The target is the PTS system mannitol-specific IIC component from Bacillota.

Target sequence: MKGKKIEKKISKIVVACDAGMGSSAMGASTLKNKLKQAGVDVEVVNTAIDQIPGDADLVITHESLAQRAKSHAPKAEHISIKNFIGSPVYDELVERLSK

Starting minibinder: SRRDRRALRDIYEGFKNTFELIKEHPKHADRLRRDFFRDMRHLVEKVSDEGGVLRVLDRAEREAENDQQRQIVREVRRMAREVFRRMNQ

Computed backbone of the complex, before any changes:
């Protein structure tokens, strides 16, 4: 019997905050630029928590909003961050997605 | 150090990216500035190389395109000087 572990392909990343502008726009723009510089073709958008699209594969939010984000988009993978500028998560994602 | 160089890069790129966002979304400038300043404070608090931070701020001020951008840099400079003053006590 063969079990294969198939990792979910990440096609759409959503950076979310309470209002959908400000913190999430800064985070989305930062991640877009880093992915572009690495040649990684993944869609990145910013939204309010309540507007996270159902096709989001990965949602990035501030840790204080993580519970709301998980409740709104339970099927997505969730990453919590402390700062939208300078988060180590962006470089970690670029490395992960460049494989 | 390598950690400081990464943080200095993030500070500089943060200015450039946020300046473009404010130009693209002028009605959100107050929220963008507030969120930006908060994140910059956290970054500056993690950097030990005060001279490096000041040089990044000098560069950002030279490259600023208007008075609003210059004022944002000057606000971060005032905050950075306060952070380093506390760290040296």
């Amino acid at each position: 019997m063969k079990g294969k572990k198939i990792e979910k392909k990440i096609s759409k990343i959503v950076v979310a905050c309470d209002a959908g502008m400000g913190s999430s726009a800064m985070g989305a723009s930062t991640l877009k630029n880093k992915l572009k510089q690495a040649g990684v073709d993944v869609e990145v958008v910013n939204t309010a928590i309540d507007q996270i699209p159902g096709d989001a594969d990965l949602v990035i939010t501030h840790e204080s909003l993580a519970q709301r984000a998980k409740s709104h988009a339970p099927k997505a993978e969730h990453i919590s961050i402390k700062n939208f500028i300078g988060s180590p998560v962006y470089d970690e994602l670029v490395e992960r997605l460049s494989k | 150090s390598r950690r400081d160089r990464r943080a200095l890069r993030d500070i500089y790129e943060g200015f450039k990216n946020t300046f473009e966002l404010i130009k693209e979304h002028p009605k959100h400038a107050d929220r963008l500035r507030r969120d930006f300043f908060r994140d910059m404070r956290h970054l500056v608090e993690k950097v030990s190389d005060e001279g490096g931070v000041l040089r990044v701020l000098d560069r950002a001020e030279r490259e600023a395109e208007n008075d609003q951008q210059r004022q944002i840099v000057r606000e971060v400079r005032r905050m950075a000087r306060e952070v380093f003053r506390r760290m040296n006590q």

All structures and outcomes here are computed predictions, and none was measured by experiment.

Would you expect the binder substitutions D10->F and H25->F to destabilise the complex?

Yes, it is likely to be greatly destabilised. In the starting design, our first baseline, binder D10 rests against target G86 and binder H25 against target M21. This candidate cannot be placed reliably on the target, and neither phenylalanine can be singled out. The baseline changes only when a candidate improves on it.

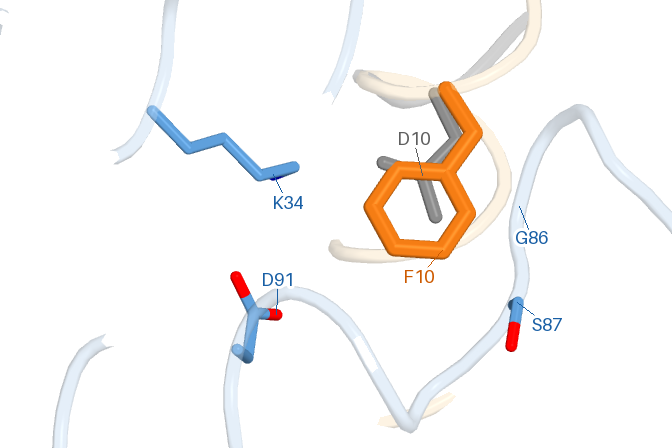
D10->F overlaid on the baseline pose near target G86 and D91, with the old side chain gray, the new one orange and target residues blue. The close-ups each come from a single predicted structure, whose polar contacts are dashed; the text follows the consensus of the predictions, so the two can differ.

Is the candidate with D35->F and S48->E worse at binding than the baseline?

No, it is predicted to be about equivalent. Binder D35 hydrogen-bonds to the side chain and backbone of target S23, whereas phenylalanine lies against target G22, S23 and M26. The added packing may offset the lost bonds. Binder position 48 has no lasting contact either way.

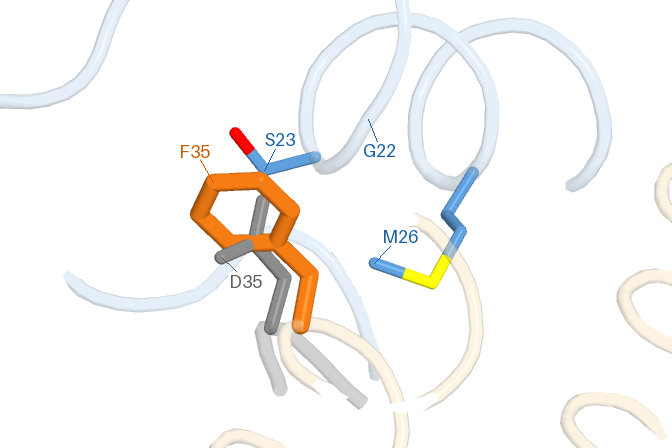
D35->F beside target G22, S23 and M26.

What do L43->E and S48->A do to binding?

They enhance predicted binding, and both enter the baseline. Binder L43 only touches target G86, while glutamate hydrogen-bonds to target N83 and the G86 backbone and also meets I85. A polar tip plausibly suits this target loop, although binder A48, which makes no steady contact, could contribute indirectly.

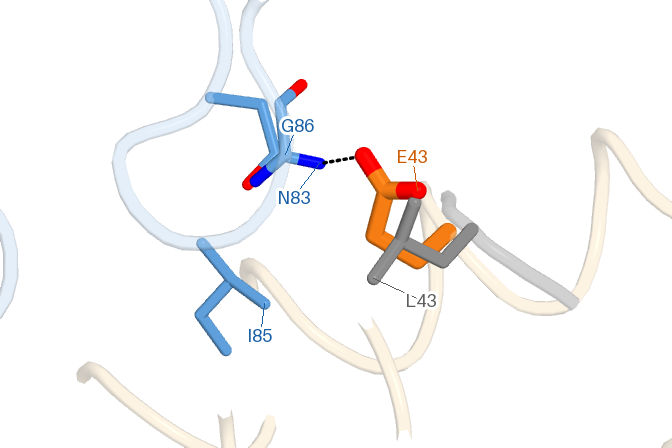
L43->E beside target N83, I85 and G86.

How would F36->M and E43->D change engagement with the target?

They sharply weaken modelled engagement, leaving no dependable pose. Binder F36 normally sits against target M26 and I85, and binder E43 reaches target N83 and G86. Losing the aromatic ring, shortening the acid, or both could be responsible.

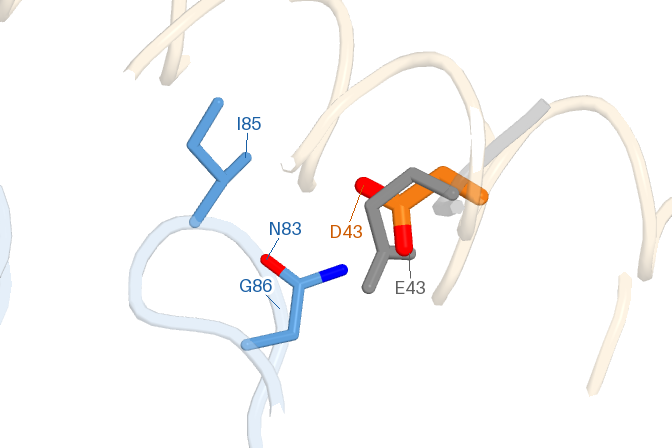
E43->D overlaid on the baseline pose near target N83, I85 and G86.

Before I put D39->N on the order sheet, does it hurt binding?

No, it is predicted to help, and it joins the baseline. This helix 2 residue keeps its backbone hydrogen bonds with target N83 and F84 and adds a bond to target S23. Unlike aspartate, asparagine has a side chain that donates as well as accepts hydrogen bonds, which may explain the gain even as binder E43 loses some contacts.

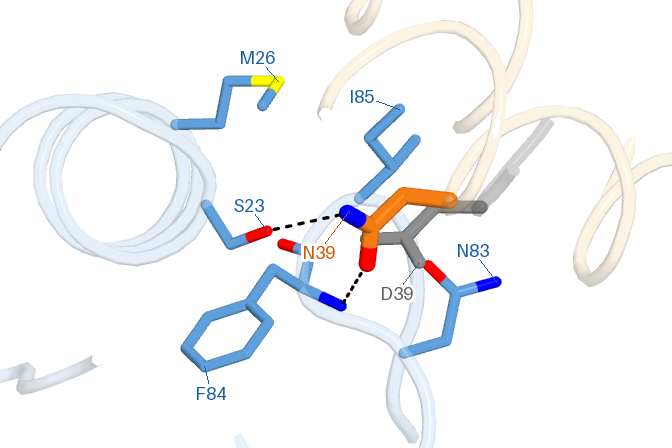
D39->N among target S23, N83, F84 and I85.

Do N17->Q and L32->E weaken or strengthen binding?

They weaken predicted binding greatly, and no trustworthy pose emerges. In the baseline, binder N17 hydrogen-bonds to target N33 and binder L32 lies against target G22. The longer amide may misalign that bond, or the new charge may be costly to bury.

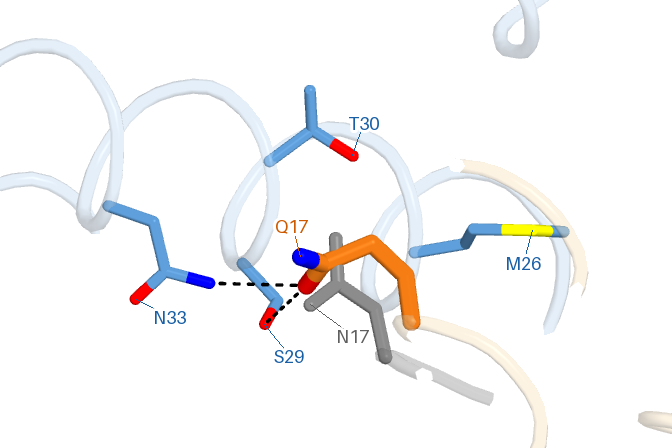
N17->Q near target S29, T30 and N33.

Would you expect I22->L and H42->E to destabilise the complex?

No, the complex is likely stabilised, and both are carried forward. Binder H42 only grazes target N83, whereas glutamate hydrogen-bonds to it, and binder E43 gives up its own bond there. Position 42 may be the better place from which to reach that amide. Binder residue 22 has no steady target contact, but its effect is not separated out.

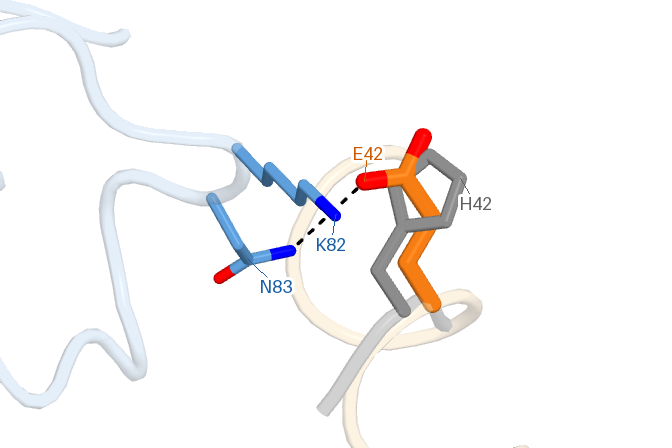
H42->E beside target K82 and N83.

Is the candidate with binder F84->Y worse at binding than the baseline?

No, its computed binding is about the same. This helix 4 position makes no lasting target contact with either ring, so the added hydroxyl presumably has little to offer.

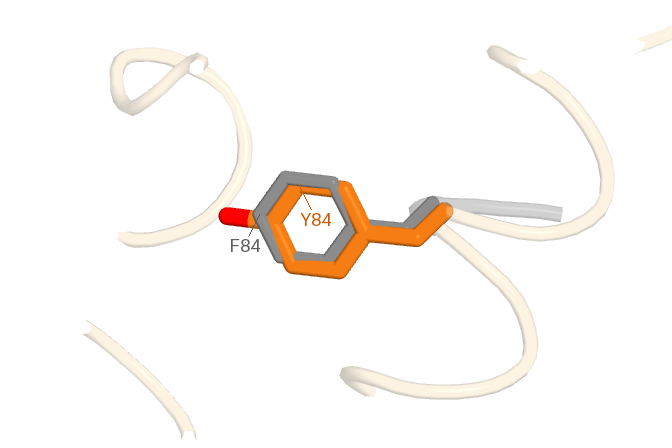
Binder F84->Y, with no target residue near enough to draw.

What do R9->Q and D10->N do to binding?

They impair predicted binding. Binder R9 forms a salt bridge with target D91, despite lying near the positive target K34, and glutamine loses that link. Binder N10 still touches target G86 and adds I85. The missing salt bridge is a plausible cause, though the substitutions are not tested separately.

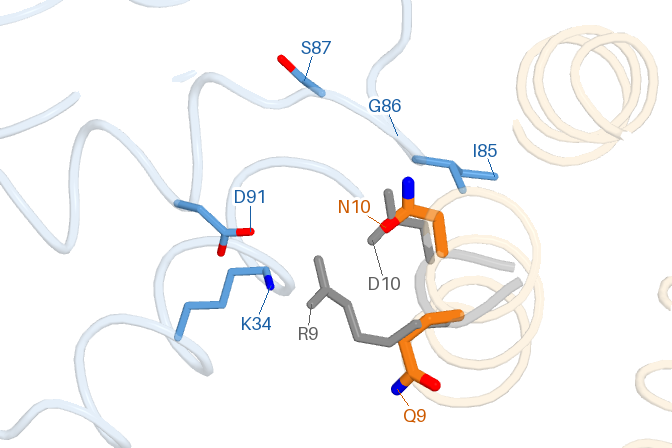
R9->Q and D10->N near target K34, I85, G86 and D91.

How would K27->R change engagement with the target?

It leaves modelled engagement essentially unchanged. This binder loop position keeps its positive charge, and neither side chain settles against the target.

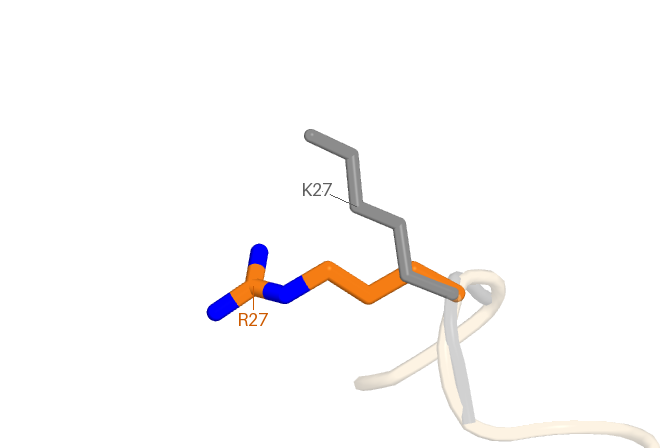
K27->R, with no target residue near enough to draw.

Before I order R31->S and D35->I, do they hurt binding?

Yes, binding is expected to suffer. Binder R31 covers target A19 and G22, while serine only brushes G22. Isoleucine trades the hydrogen bonds to target S23 for nonpolar contact, and binder N39 also loses its bond to that serine. Since phenylalanine at 35 is tolerated in an earlier baseline, the lost arginine may matter, as may isoleucine's branched shape.

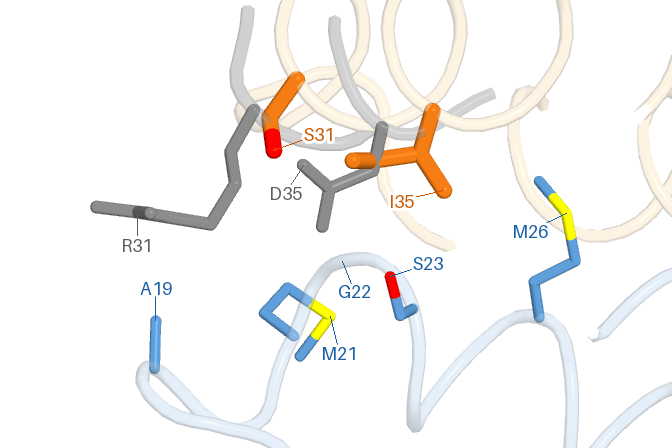
R31->S and D35->I near target A19, G22, S23 and M26.

Does R38->V weaken or strengthen binding?

Neither, as predicted binding holds steady. The hydrogen bond from binder R38 to target S23 disappears, while binder E43 gains contact with target N83, I85 and G86. That bond seems either dispensable or compensated.

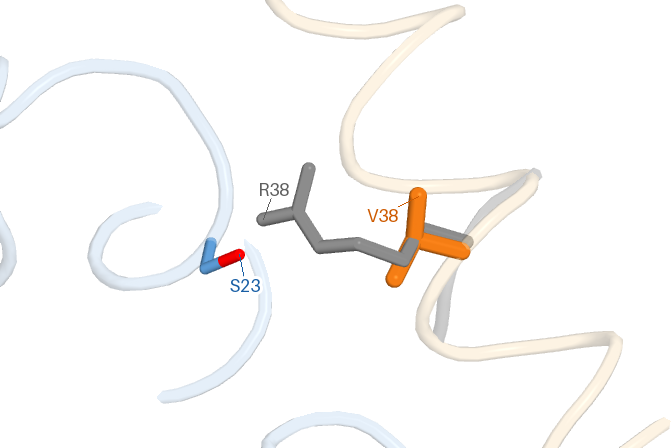
R38->V near target S23.

Would you expect L21->Y to destabilise the complex?

Yes, the predicted destabilisation is large. Binder L21, in helix 1, nestles against target A25 and M26, and tyrosine keeps only A25. Binder H25 also loses target M21, and binder R31 loses target G22, suggesting that the bulky ring disturbs the surrounding fit.

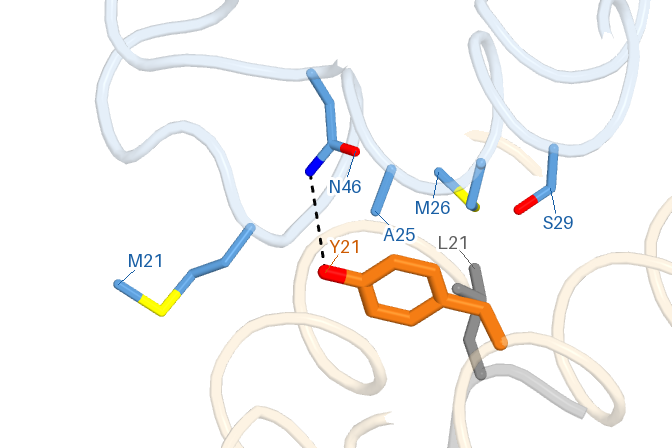
L21->Y near target M21, A25 and M26.

Is the candidate with H28->S and N39->M worse at binding than the baseline?

Yes, it is predicted to be far worse. Binder S28 still touches target M21. Methionine at binder position 39 makes broad contact but loses the hydrogen bonds to target S23 and the F84 backbone. Packing seems a poor replacement for those bonds, although the loop substitution may share the blame.

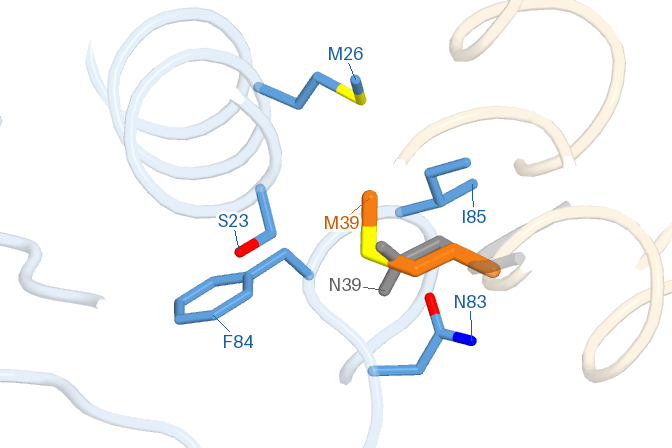
N39->M among target S23, M26, N83, F84 and I85.

What does L21->A do to binding?

It impairs computed binding. Alanine still meets target A25 but falls short of M26, and new contacts from binder E13 and N17 do not rescue it. With both a smaller and a larger residue losing target M26, leucine's size and shape appear to suit this spot.

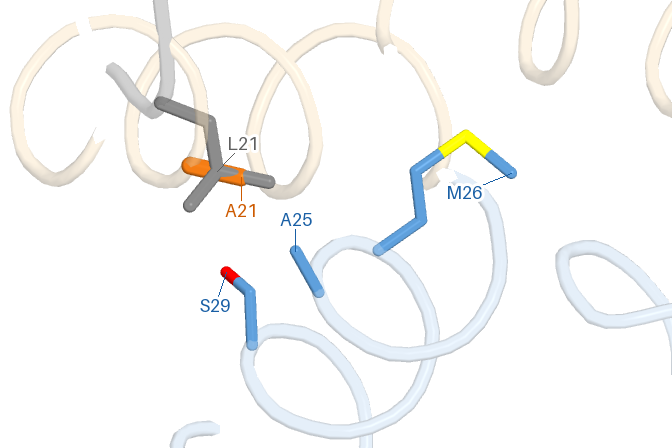
L21->A near target A25, M26 and S29.

How would F36->Y change engagement with the target?

It weakens predicted engagement. Both rings lie against target M26 and I85, so the contacts do not explain the loss. One possibility is that a hydroxyl is unfavorable between these nonpolar side chains.

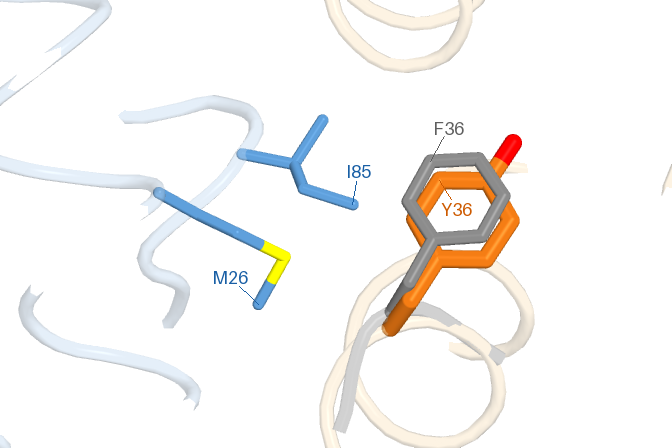
F36->Y beside target M26 and I85.

Before L21->F and L32->Y go on the order sheet, do they hurt binding?

Yes, modelled binding suffers. Binder F21 keeps target A25 but loses M26, while binder residue 32 shifts from target G22 to A25 and M26. This fits a preference for leucine at 21, though either ring could contribute.

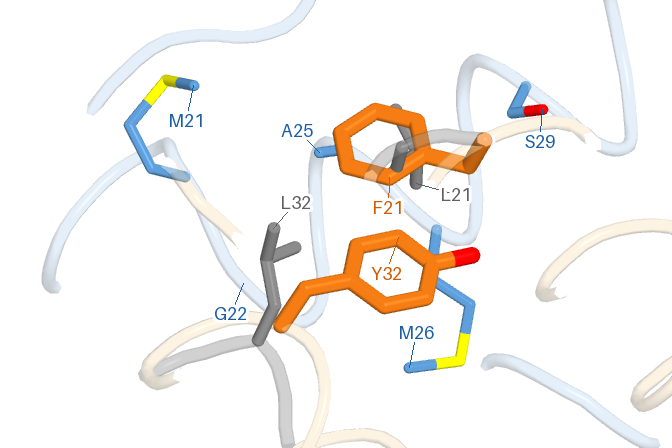
L21->F and L32->Y near target G22, A25 and M26.

Do L21->S and D35->N weaken or strengthen binding?

They weaken it severely in the prediction, with no reliable placement of the binder. Serine removes the nonpolar bulk that meets target A25 and M26, and asparagine removes the charge beside target S23. The other results at binder position 21 make serine the likelier culprit, without proving it.

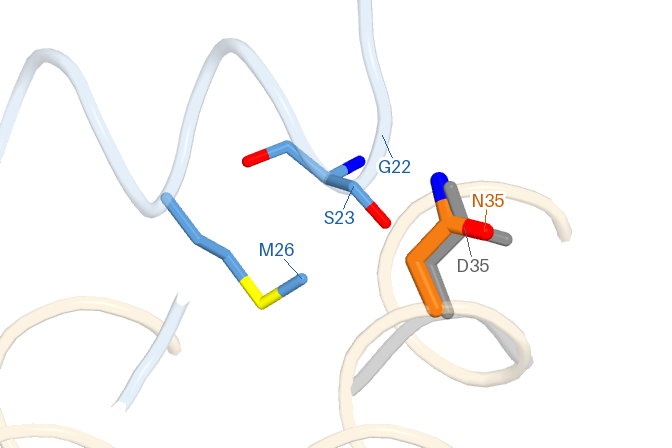
D35->N overlaid on the baseline pose near target G22, S23 and M26.

Would you expect R38->W and E42->R to destabilise the complex?

Yes, it is likely destabilised. Tryptophan gives up the bond to target S23 and leans on target H62, while binder R42 merely skims target N83. Because valine at 38 is tolerated, losing the glutamate's hydrogen bond is a reasonable explanation, though tryptophan's bulk may also count.

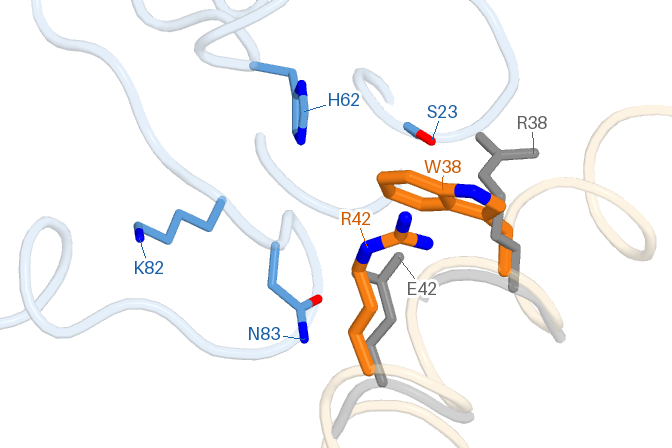
R38->W and E42->R near target S23, H62, K82 and N83.

The best design overall carries I22->L, D39->N, H42->E, L43->E and S48->A. It has a confidently modelled interface and is predicted to bind far better than the start.

Final sequence: SRRDRRALRDIYEGFKNTFELLKEHPKHADRLRRDFFRNMREEVEKVADEGGVLRVLDRAEREAENDQQRQIVREVRRMAREVFRRMNQ

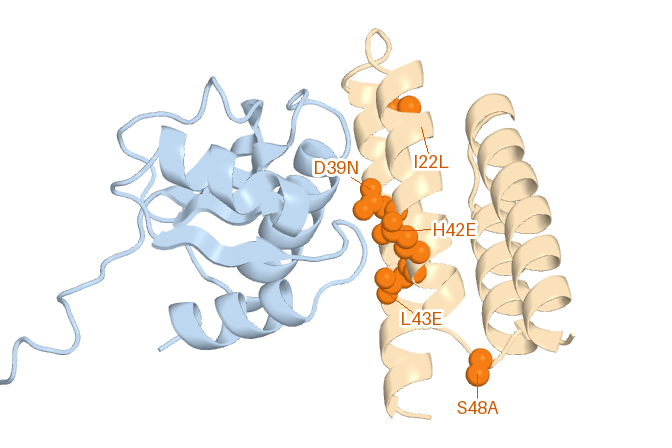
The final complex, with the target pale blue, the binder pale orange and side chains that differ from the start as orange spheres.

What does this target want from a binder?

The predictions favor close-fitting nonpolar side chains around target A25, M26 and I85, supplied by binder L21 and F36. Beside these, they favor hydrogen-bonding partners for target S23, N83 and the F84 backbone. Asparagine at binder position 39 is the clearest gain. Glutamates at 42 and 43 each arrive in an improved pair, although E43 keeps no steady contact in the final model. Paired substitutions also suggest keeping binder R9 for its salt bridge to target D91, along with binder N17, R31 and L32.

Binder positions 27, 38 and 84 each tolerate a substitution without benefit. The predictions argue against shrinking L21 or making it aromatic, against adding a hydroxyl to F36 and, less directly, against methionine at 39 or arginine at 42.